# Fitting a minibinder to a GntR family regulator

The target is a GntR family transcriptional regulator from Alphaproteobacteria, possibly just one domain of the protein. Its binding site combines helices and loops with the chain's N-terminus, presenting a mix of charged, aromatic and aliphatic side chains.

Target sequence: MNVRLRQTDPIAPQLVAALRQSIADMRLRPGEALSEKDIALRYGVSRQPVREAFIKLSEAGLVEIRPSRGTFVMKISVRAVANARFVREAIEADITRDAGRLAKPHHVETLRRCLGEQEAAAAADDYWRFNQCDEAFHRAIAEIVECDYAWRVVESARIQTDRVRYLSLPAASPMPLLISQHSEIVERLEARDAEGAEAAMRRHLREILLALPRIAEANPELFSDTELPEHSRGLVSRDEG

Starting minibinder, 73 residues long: MNLDDIDLDAFAEFFYNKYYHKYFAKYEKEIWKYKDENSKGIGPEEFDKLFLKFLYKYDRKLFEKLYKKFKKQ

Co-folded model of the target and the binder:
């Protein structure tokens, strides 16, 4: 469940984490108005840390603060999701290629442990644990090349894609498929096949583009726009007619 | 079964951690309609309890099945 706030720790970071999770798993719906008063009451805090949390969430692109109008959960933008994926691919594919050169046996062991945990989460139908393991997997690859800045950019971009992944799990991108894609990446890294690892990561990160237009069409009320940007159109709409 | 006799906070935590994704996918439109009619502006913790109240009212058989699993843990 949601984290009960610990009064001995800073309140606003705890609120940010709880609200981010709830936006990602759709407990707070795109377009929904957020009330400082209601949230403060619910968590037993003053309104000041709630305002601070809203500012942080706005900086992360999860809410929009409208002066005099209130704070609203951002609707999903197909353009924003595709742009985030484009950035993720550019960085993570390059990171993964270098990891194919730099990975040591203990790095591969860490990645296989992440896969084992993802398999366990999938077997338990535990989406929350699966998503945490997914993030740990991508982070572990980035750590091989020791570029903290690259991971911070990727982490920020993941915020934009989380809700679409949640919506896609019932049909378009089931957990076993995602695990098999991760497994291929690990096999390539273990074999020191840098170019194969890079290609596997690109295919994995393009998975969302296959589902995105259909999810937007099925859920127009959740989306602020529905057209893919030019850089993504050739990747999704392969003219197989 | 009487909803007032249940530790709904604990049951909601169990539901969120193990079953939420599955049944949100099944009931997505209905739970949002139910939320709009019953509790606008409520944070995520109340949404989980609201979802269980929705199941209690509209899919009692599923509610009772999940409750038995909760009590067996």
């Amino acid at each position: 469940m949601n984290v009960r706030l610990r009064q001995t720790d800073p309140i606003a970071p705890q609120l940010v984490a709880a609200l981010r999770q709830s936006i990602a798993d759709m407990r707070l719906r795109p377009g929904e108005a957020l009330s400082e008063k209601d949230i403060a009451l619910r968590y037993g805090v003053s309104r000041q840390p709630v305002r601070e949390a809203f500012i942080k969430l706005s900086e992360a692109g999860l809410v929009e603060i409208r002066p005099s109008r209130g704070t609203f959960v951002m609707k999903i933008s197909v353009r924003a999701v595709a742009n985030a994926r484009f950035v993720r691919e550019a960085i993570e594919a390059d990171i993964t290629r270098d990891a194919g050169r730099l990975a040591k046996p203990h790095h591969v062991e860490t990645l296989r442990r992440c896969l084992g945990e993802q398999e366990a989460a999938a077997a338990a139908d535990d989406y929350w644990r699966f998503n945490q393991c997914d993030e740990a997997f991508h982070r572990a690859i980035a750590e091989i090349v020791e570029c903290d800045y690259a991971w911070r950019v990727v982490e920020s971009a993941r915020i934009q894609t989380d809700r679409v992944r949640y919506l896609s799990l019932p049909a378009a991108s089931p957990m076993p498929l995602l695990i098999s894609q991760h497994s291929e990446i690990v096999e390539r890294l273990e074999a020191r096949d840098a170019e194969g690892a890079e290609a596997a990561m690109r295919r994995h990160l393009r998975e969302i583009l296959l589902a995105l237009p259909r999810i937007a069409e099925a859920n127009p009320e959740l989306f602020s726009d529905t057209e893919l940007p030019e850089h993504s159109r050739g990747l999704v709409s392969r003219d197989e007619g | 079964m009487n909803l007032d006799d249940i530790d709904l906070d604990a049951f909601a935590e169990f539901f969120y951690n193990k079953y939420y994704h599955k049944y949100f996918a099944k009931y997505e439109k209905e739970i949002w309609k139910y939320k709009d009619e019953n509790s606008k502006g409520i944070g995520p913790e109340e949404f989980d309890k609201l979802f269980l109240k929705f199941l209690y009212k509209y899919d009692r058989k599923l509610f009772e099945k999940l409750y038995k699993k909760f009590k067996k843990q």

All structures and binding outcomes here are computational predictions, and none comes from an assay. Each variant was made from the best design so far and compared with it.

## Helix 1 and the connecting loop

Once K35Y/G41V was made, the predicted interaction with the target was severely undermined. Binder K35, in helix 1, had formed a salt bridge with target E32, while the loop's G41 grazed target D38. The variant could not be placed reliably on the target. Losing the charge pair or crowding the loop may have been responsible.

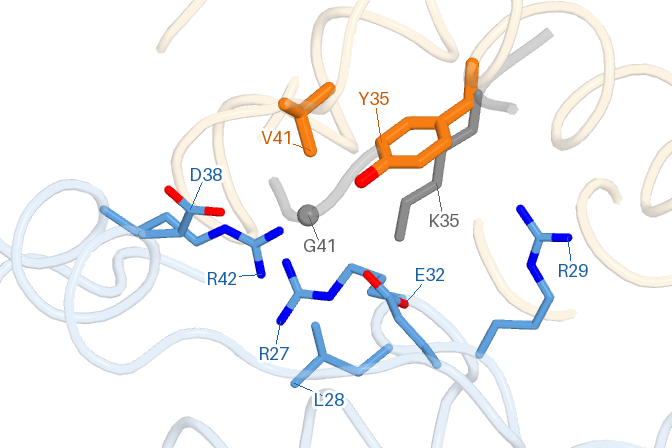
K35Y/G41V near target R29, E32, D38 and R42, with old side chains gray, new ones orange and target residues blue. Throughout, dashed lines are the polar contacts of just the one model drawn; the description keeps to bonds found in a majority of the models.

When N17Y/W32F was modeled, the complex was stabilized, and both swaps were carried forward. Binder N17 had hydrogen-bonded to the backbone of target M1, whereas Y17 rested against M1 and W128, plausibly good partners for an aromatic ring. The smaller F32 kept W32's contact with target R29 but gave up M26 and L222. Elsewhere, binder K29 gained a hydrogen bond to the backbone of target A218. Neither swap could be credited alone.

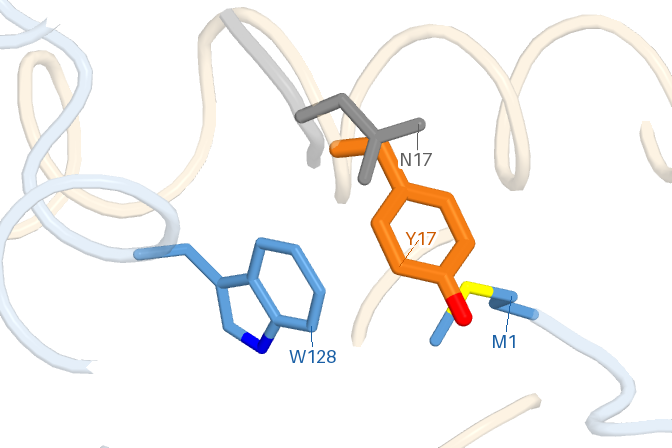
N17Y beside target M1 and W128.

K22A/D36A rendered the binder far less potent in the prediction. Binder K22 had only brushed target D125 and Y127, but D36 had formed a salt bridge with target R29. No dependable binding arrangement emerged, perhaps because the alanines removed charges that complemented the target.

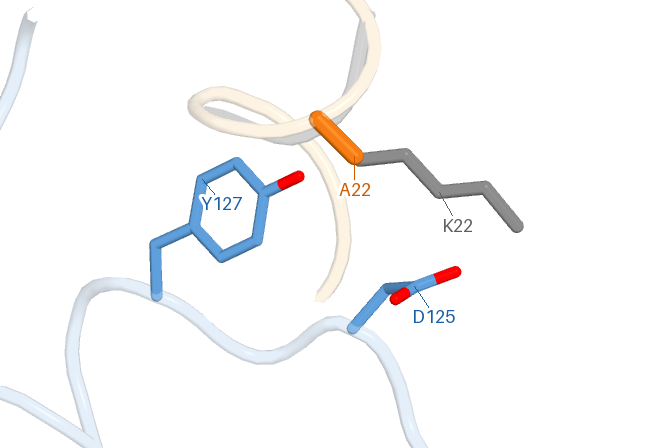
K22A beside target D125 and Y127.

## Around the target's R27 and aromatic patch

If E45D/F47I was applied, binding was predicted to go down sharply. In helix 2, binder E45 had lain against target M1 and N2, and F47 against target R27. The variant's position on the target became uncertain. Isoleucine lacks the flat ring that suits an arginine neighbor, which offers one possible explanation.

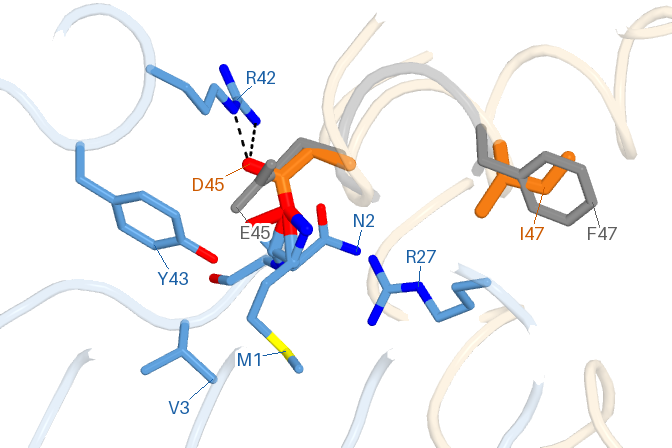
E45D/F47I with target M1, N2, R27 and R42.

H21F/E28F was likely an improvement, according to the prediction, and both swaps were kept. Binder F21 retained the histidine's contacts with target D25, Y127 and Y166 and added W128. Binder E28 had scarcely reached target L167, N219 and L222, whereas F28 settled against them. A nonpolar ring probably suited those leucines better than a carboxylate, although the swaps arrived together.

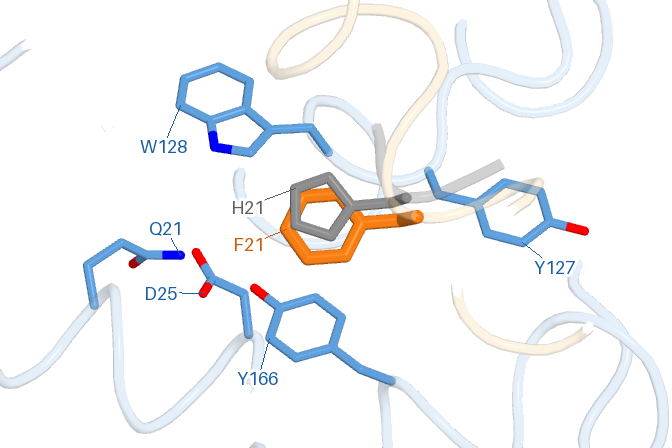
H21F among target D25, Y127, W128 and Y166.

Once E13S/Y16F was made, the computed interaction was weakened. Binder position 13 had no lasting target contact before or after. Binder Y16 had hydrogen-bonded to target Q21 and D25. F16 still nestled against target D25 and R27 and added M1 and W128, but it could not make those bonds. The missing hydroxyl was the likeliest cost.

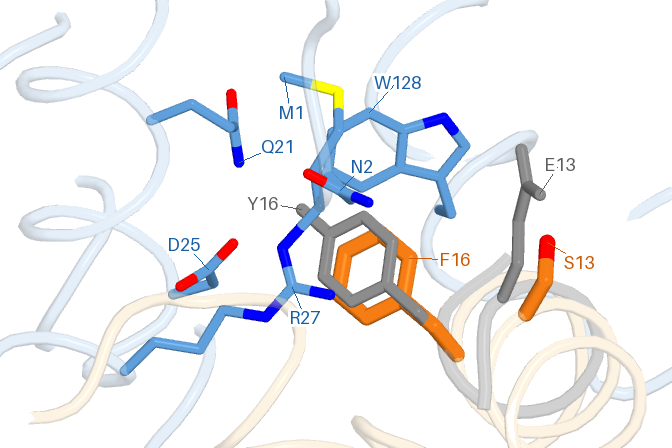
Y16F/E13S with target M1, Q21, D25, R27 and W128.

## The loop and its flanking helices

When I42S/D48L was modeled, the complex was stabilized, making this the best design so far. In the binder's loop, I42 had only skimmed target E32 and R42, while S42 used its backbone to hydrogen-bond with that arginine. Binder L48 traded the aspartate's salt bridge with target R27 for packing against M1 and R27, and binder Y16 gained a hydrogen bond to R27. The salt bridge was evidently dispensable in this combination, perhaps because leucine suited the methionine and the arginine's hydrocarbon stem.

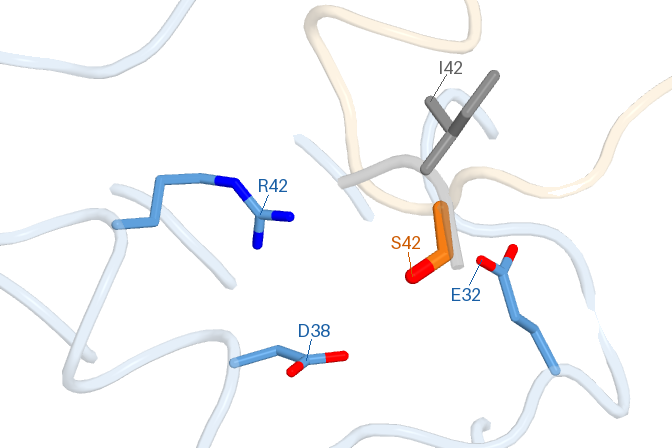
I42S near target E32, D38 and R42.

A25P/G43L rendered the binder much less potent in the model, with no trustworthy placement on the target. Binder A25 had sat against target P170, and the loop's G43 had lightly touched target R27, L28, E32 and R42. Leucine may have crowded that spot or disfavored a turn that glycine allowed, but this variant could not separate the swaps.

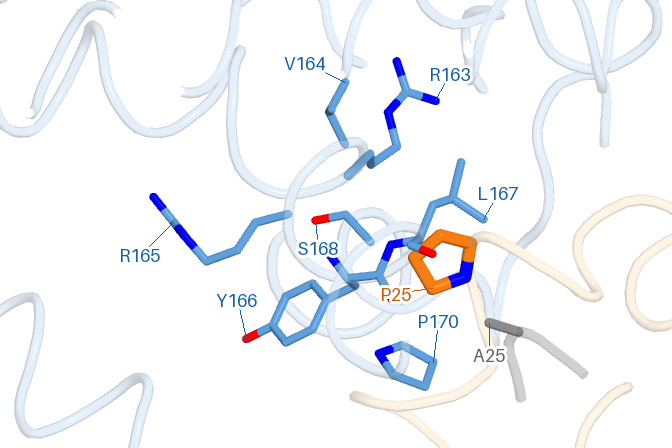
A25P near target Y166, L167 and P170, with the variant laid onto the earlier design's pose.

If F24L/P44D was applied, binding was expected to fall steeply. Binder L24 still contacted target M26, as F24 had. Binder P44 had fitted against target S22, R27 and L28, while D44 lost L28 but gained a hydrogen bond to S22 and a salt bridge with R42. Binder F28 also slipped off target N219. The new polar bonds apparently could not make up for losing the aromatic ring, the rigid proline or both.

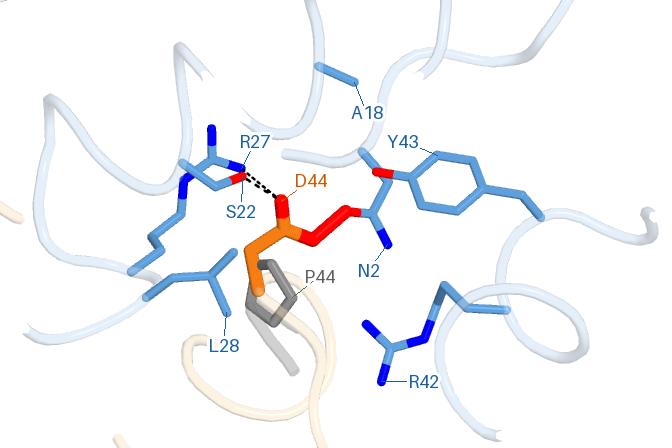
P44D with target S22, R27, L28 and R42.

## The target's N-terminus and nearby side chains

F21Q/E45D was likely a wash for predicted binding and was not kept. Binder Q21 stayed against target Y127 and Y166, exchanging the ring's contacts with D25 and W128 for a hydrogen bond to N131. Binder D45 kept target M1 and added hydrogen bonding to N2, while binder L48 lost M1. This tolerance of E45D suggested that F47I had caused the earlier drop.

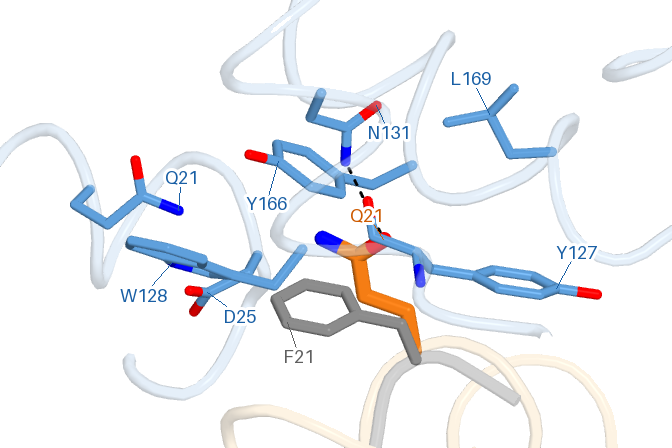
F21Q among target Y127, W128, N131 and Y166.

Once E13D/Y58K was made, the predicted interaction stayed about level with the best design so far, which remained unchanged. Binder D13 kept the glutamate's contact with target M1 and added a hydrogen bond to the backbone of N2, but binder S42 lost its bond to target R42. Neither tyrosine nor lysine at binder position 58 engaged the target consistently.

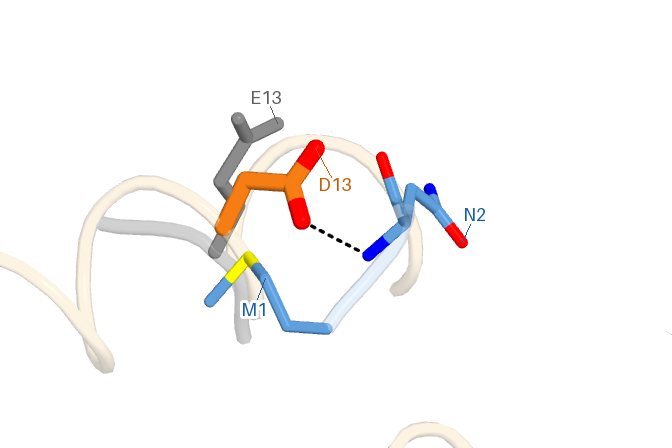
E13D beside target M1 and N2.

When A25P/E45D was modeled, the complex was essentially unaffected, and neither swap was adopted. Binder P25 met target P170 as alanine had, and D45 supplemented the existing contact with target M1 by hydrogen-bonding to its backbone. Proline often disrupts helices, but its tolerance here pointed to G43L as the problem in A25P/G43L.

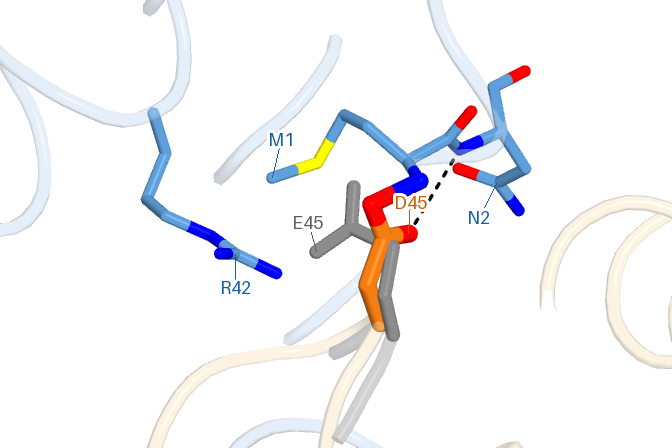
E45D near target M1, N2 and R42.

E13L/Y16R rendered the binder far less potent by prediction, leaving no reliable bound structure. Binder E13 had touched target M1, while Y16 had hydrogen-bonded to target Q21, D25 and R27 and leaned on W128. Arginine removed the phenol and probably put a positive charge near target R27. Together with Y16F, this suggested a need for tyrosine, though both variants also changed position 13.

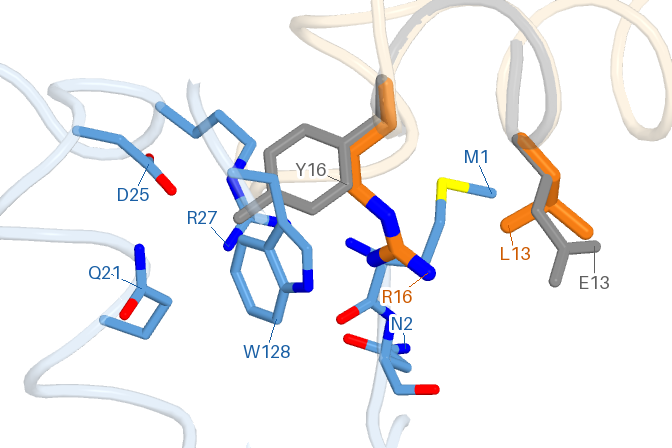
Y16R/E13L near target M1, Q21, D25, R27 and W128, with the variant laid onto the earlier design's pose.

## Along the faces of both binder helices

If K29H/D36Q was applied, computed binding dropped a long way, and the binder sat differently on the target. Binder K29 had bonded to the backbone of target A218, and D36 had paired with target R29. In the new arrangement, H29 hydrogen-bonded to target R27, and Q36 to the backbone of target A124 and D125. Both variants lacking D36 fared badly, hinting that its charge helped orient the binder, although neither isolated it.

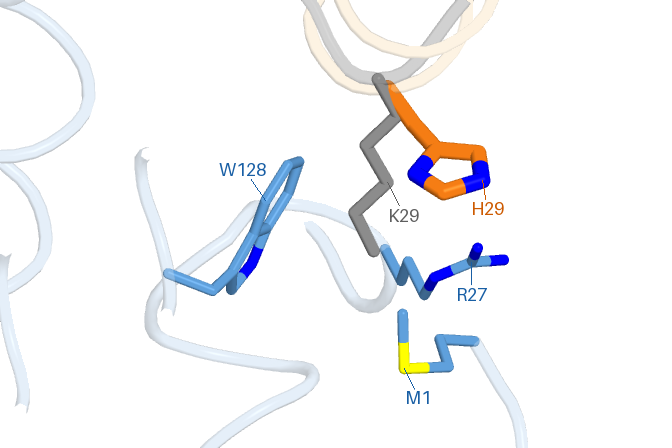
K29H near target M1, R27 and W128, with the old binder laid onto the new pose.

D9Y/P44N was likely a setback for modeled binding. Binder D9 had made only glancing contact with target M1, and Y9 found no regular partner. Binder N44 gave up the proline's seat on target S22, R27 and L28, merely brushing D38 and R42. As with P44D, losing proline's shape was a plausible cause.

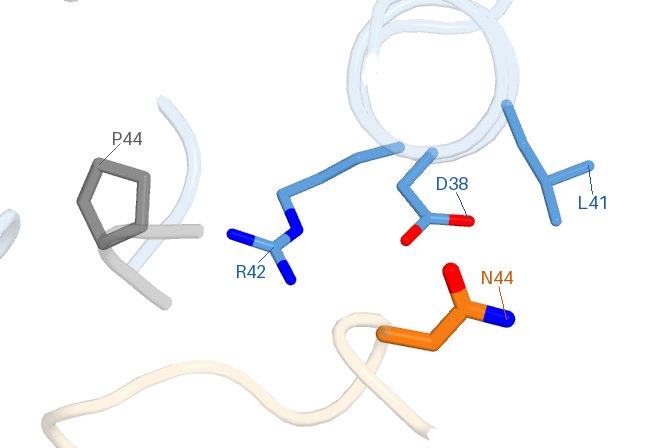
P44N near target D38, L41 and R42, with the old binder laid onto the new pose.

Once F21H/E45D was made, the predicted interaction was roughly preserved, and the swaps were left behind. The restored binder H21 stayed against target Y127, W128 and Y166 and hydrogen-bonded to D25. Binder D45 gained bonds to the backbone of target M1 and N2 and a salt bridge with R42. Meanwhile, binder Y16 lost its bond to target Q21, and binder S42 its bond to target R42. The even result suggested that E28F had contributed more than H21F earlier, though E45D clouded that comparison.

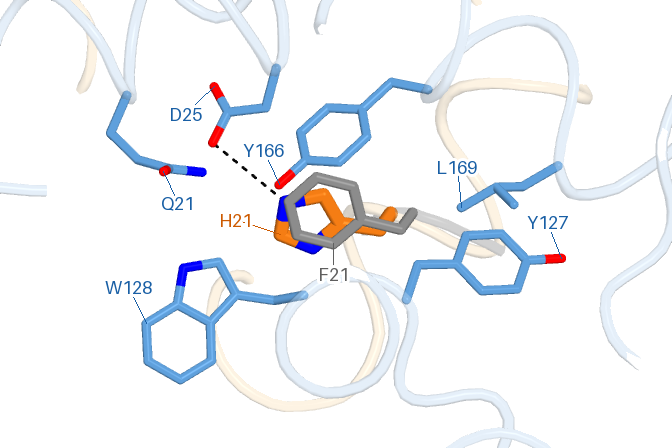
F21H among target D25, Y127, W128 and Y166.

## The whole interface

The best design overall carried N17Y/H21F/E28F/W32F/I42S/D48L. Its interface was modeled with confidence, and it was predicted to bind far better than the start.

Final sequence: MNLDDIDLDAFAEFFYYKYYFKYFAKYFKEIFKYKDENSKGSGPEEFLKLFLKFLYKYDRKLFEKLYKKFKKQ

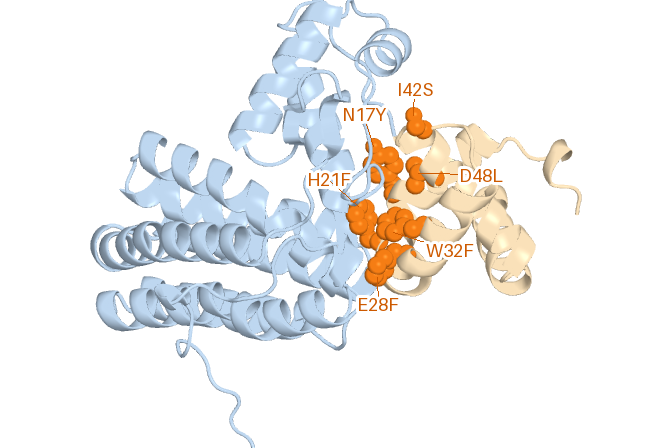
The final complex, with the target pale blue, the binder pale orange and side chains that differ from the start as orange spheres.

The predictions favor an aromatic face on binder helix 1. Tyrosine at 16 supplies hydrogen bonds to target Q21, D25 and R27, tyrosine at 17 meets target W128, and phenylalanine at 28 covers target L167 and L222. They also favor keeping binder K35 and D36 opposite target E32 and R29. Beyond that helix, the preferred pattern is small loop residues at 41 to 43, followed by binder P44, F47 and L48 around target R27.

Binder positions 21, 25, 45 and 58 appeared more forgiving, and 13 accepted aspartate. Because swaps came in pairs, each single-position preference is an inference. With that caveat, the predictions argue against replacing the binder's Y16, neutralizing K35 or D36, enlarging the loop glycines, removing the F47 ring, or trading P44 for a polar side chain, even one that makes new bonds.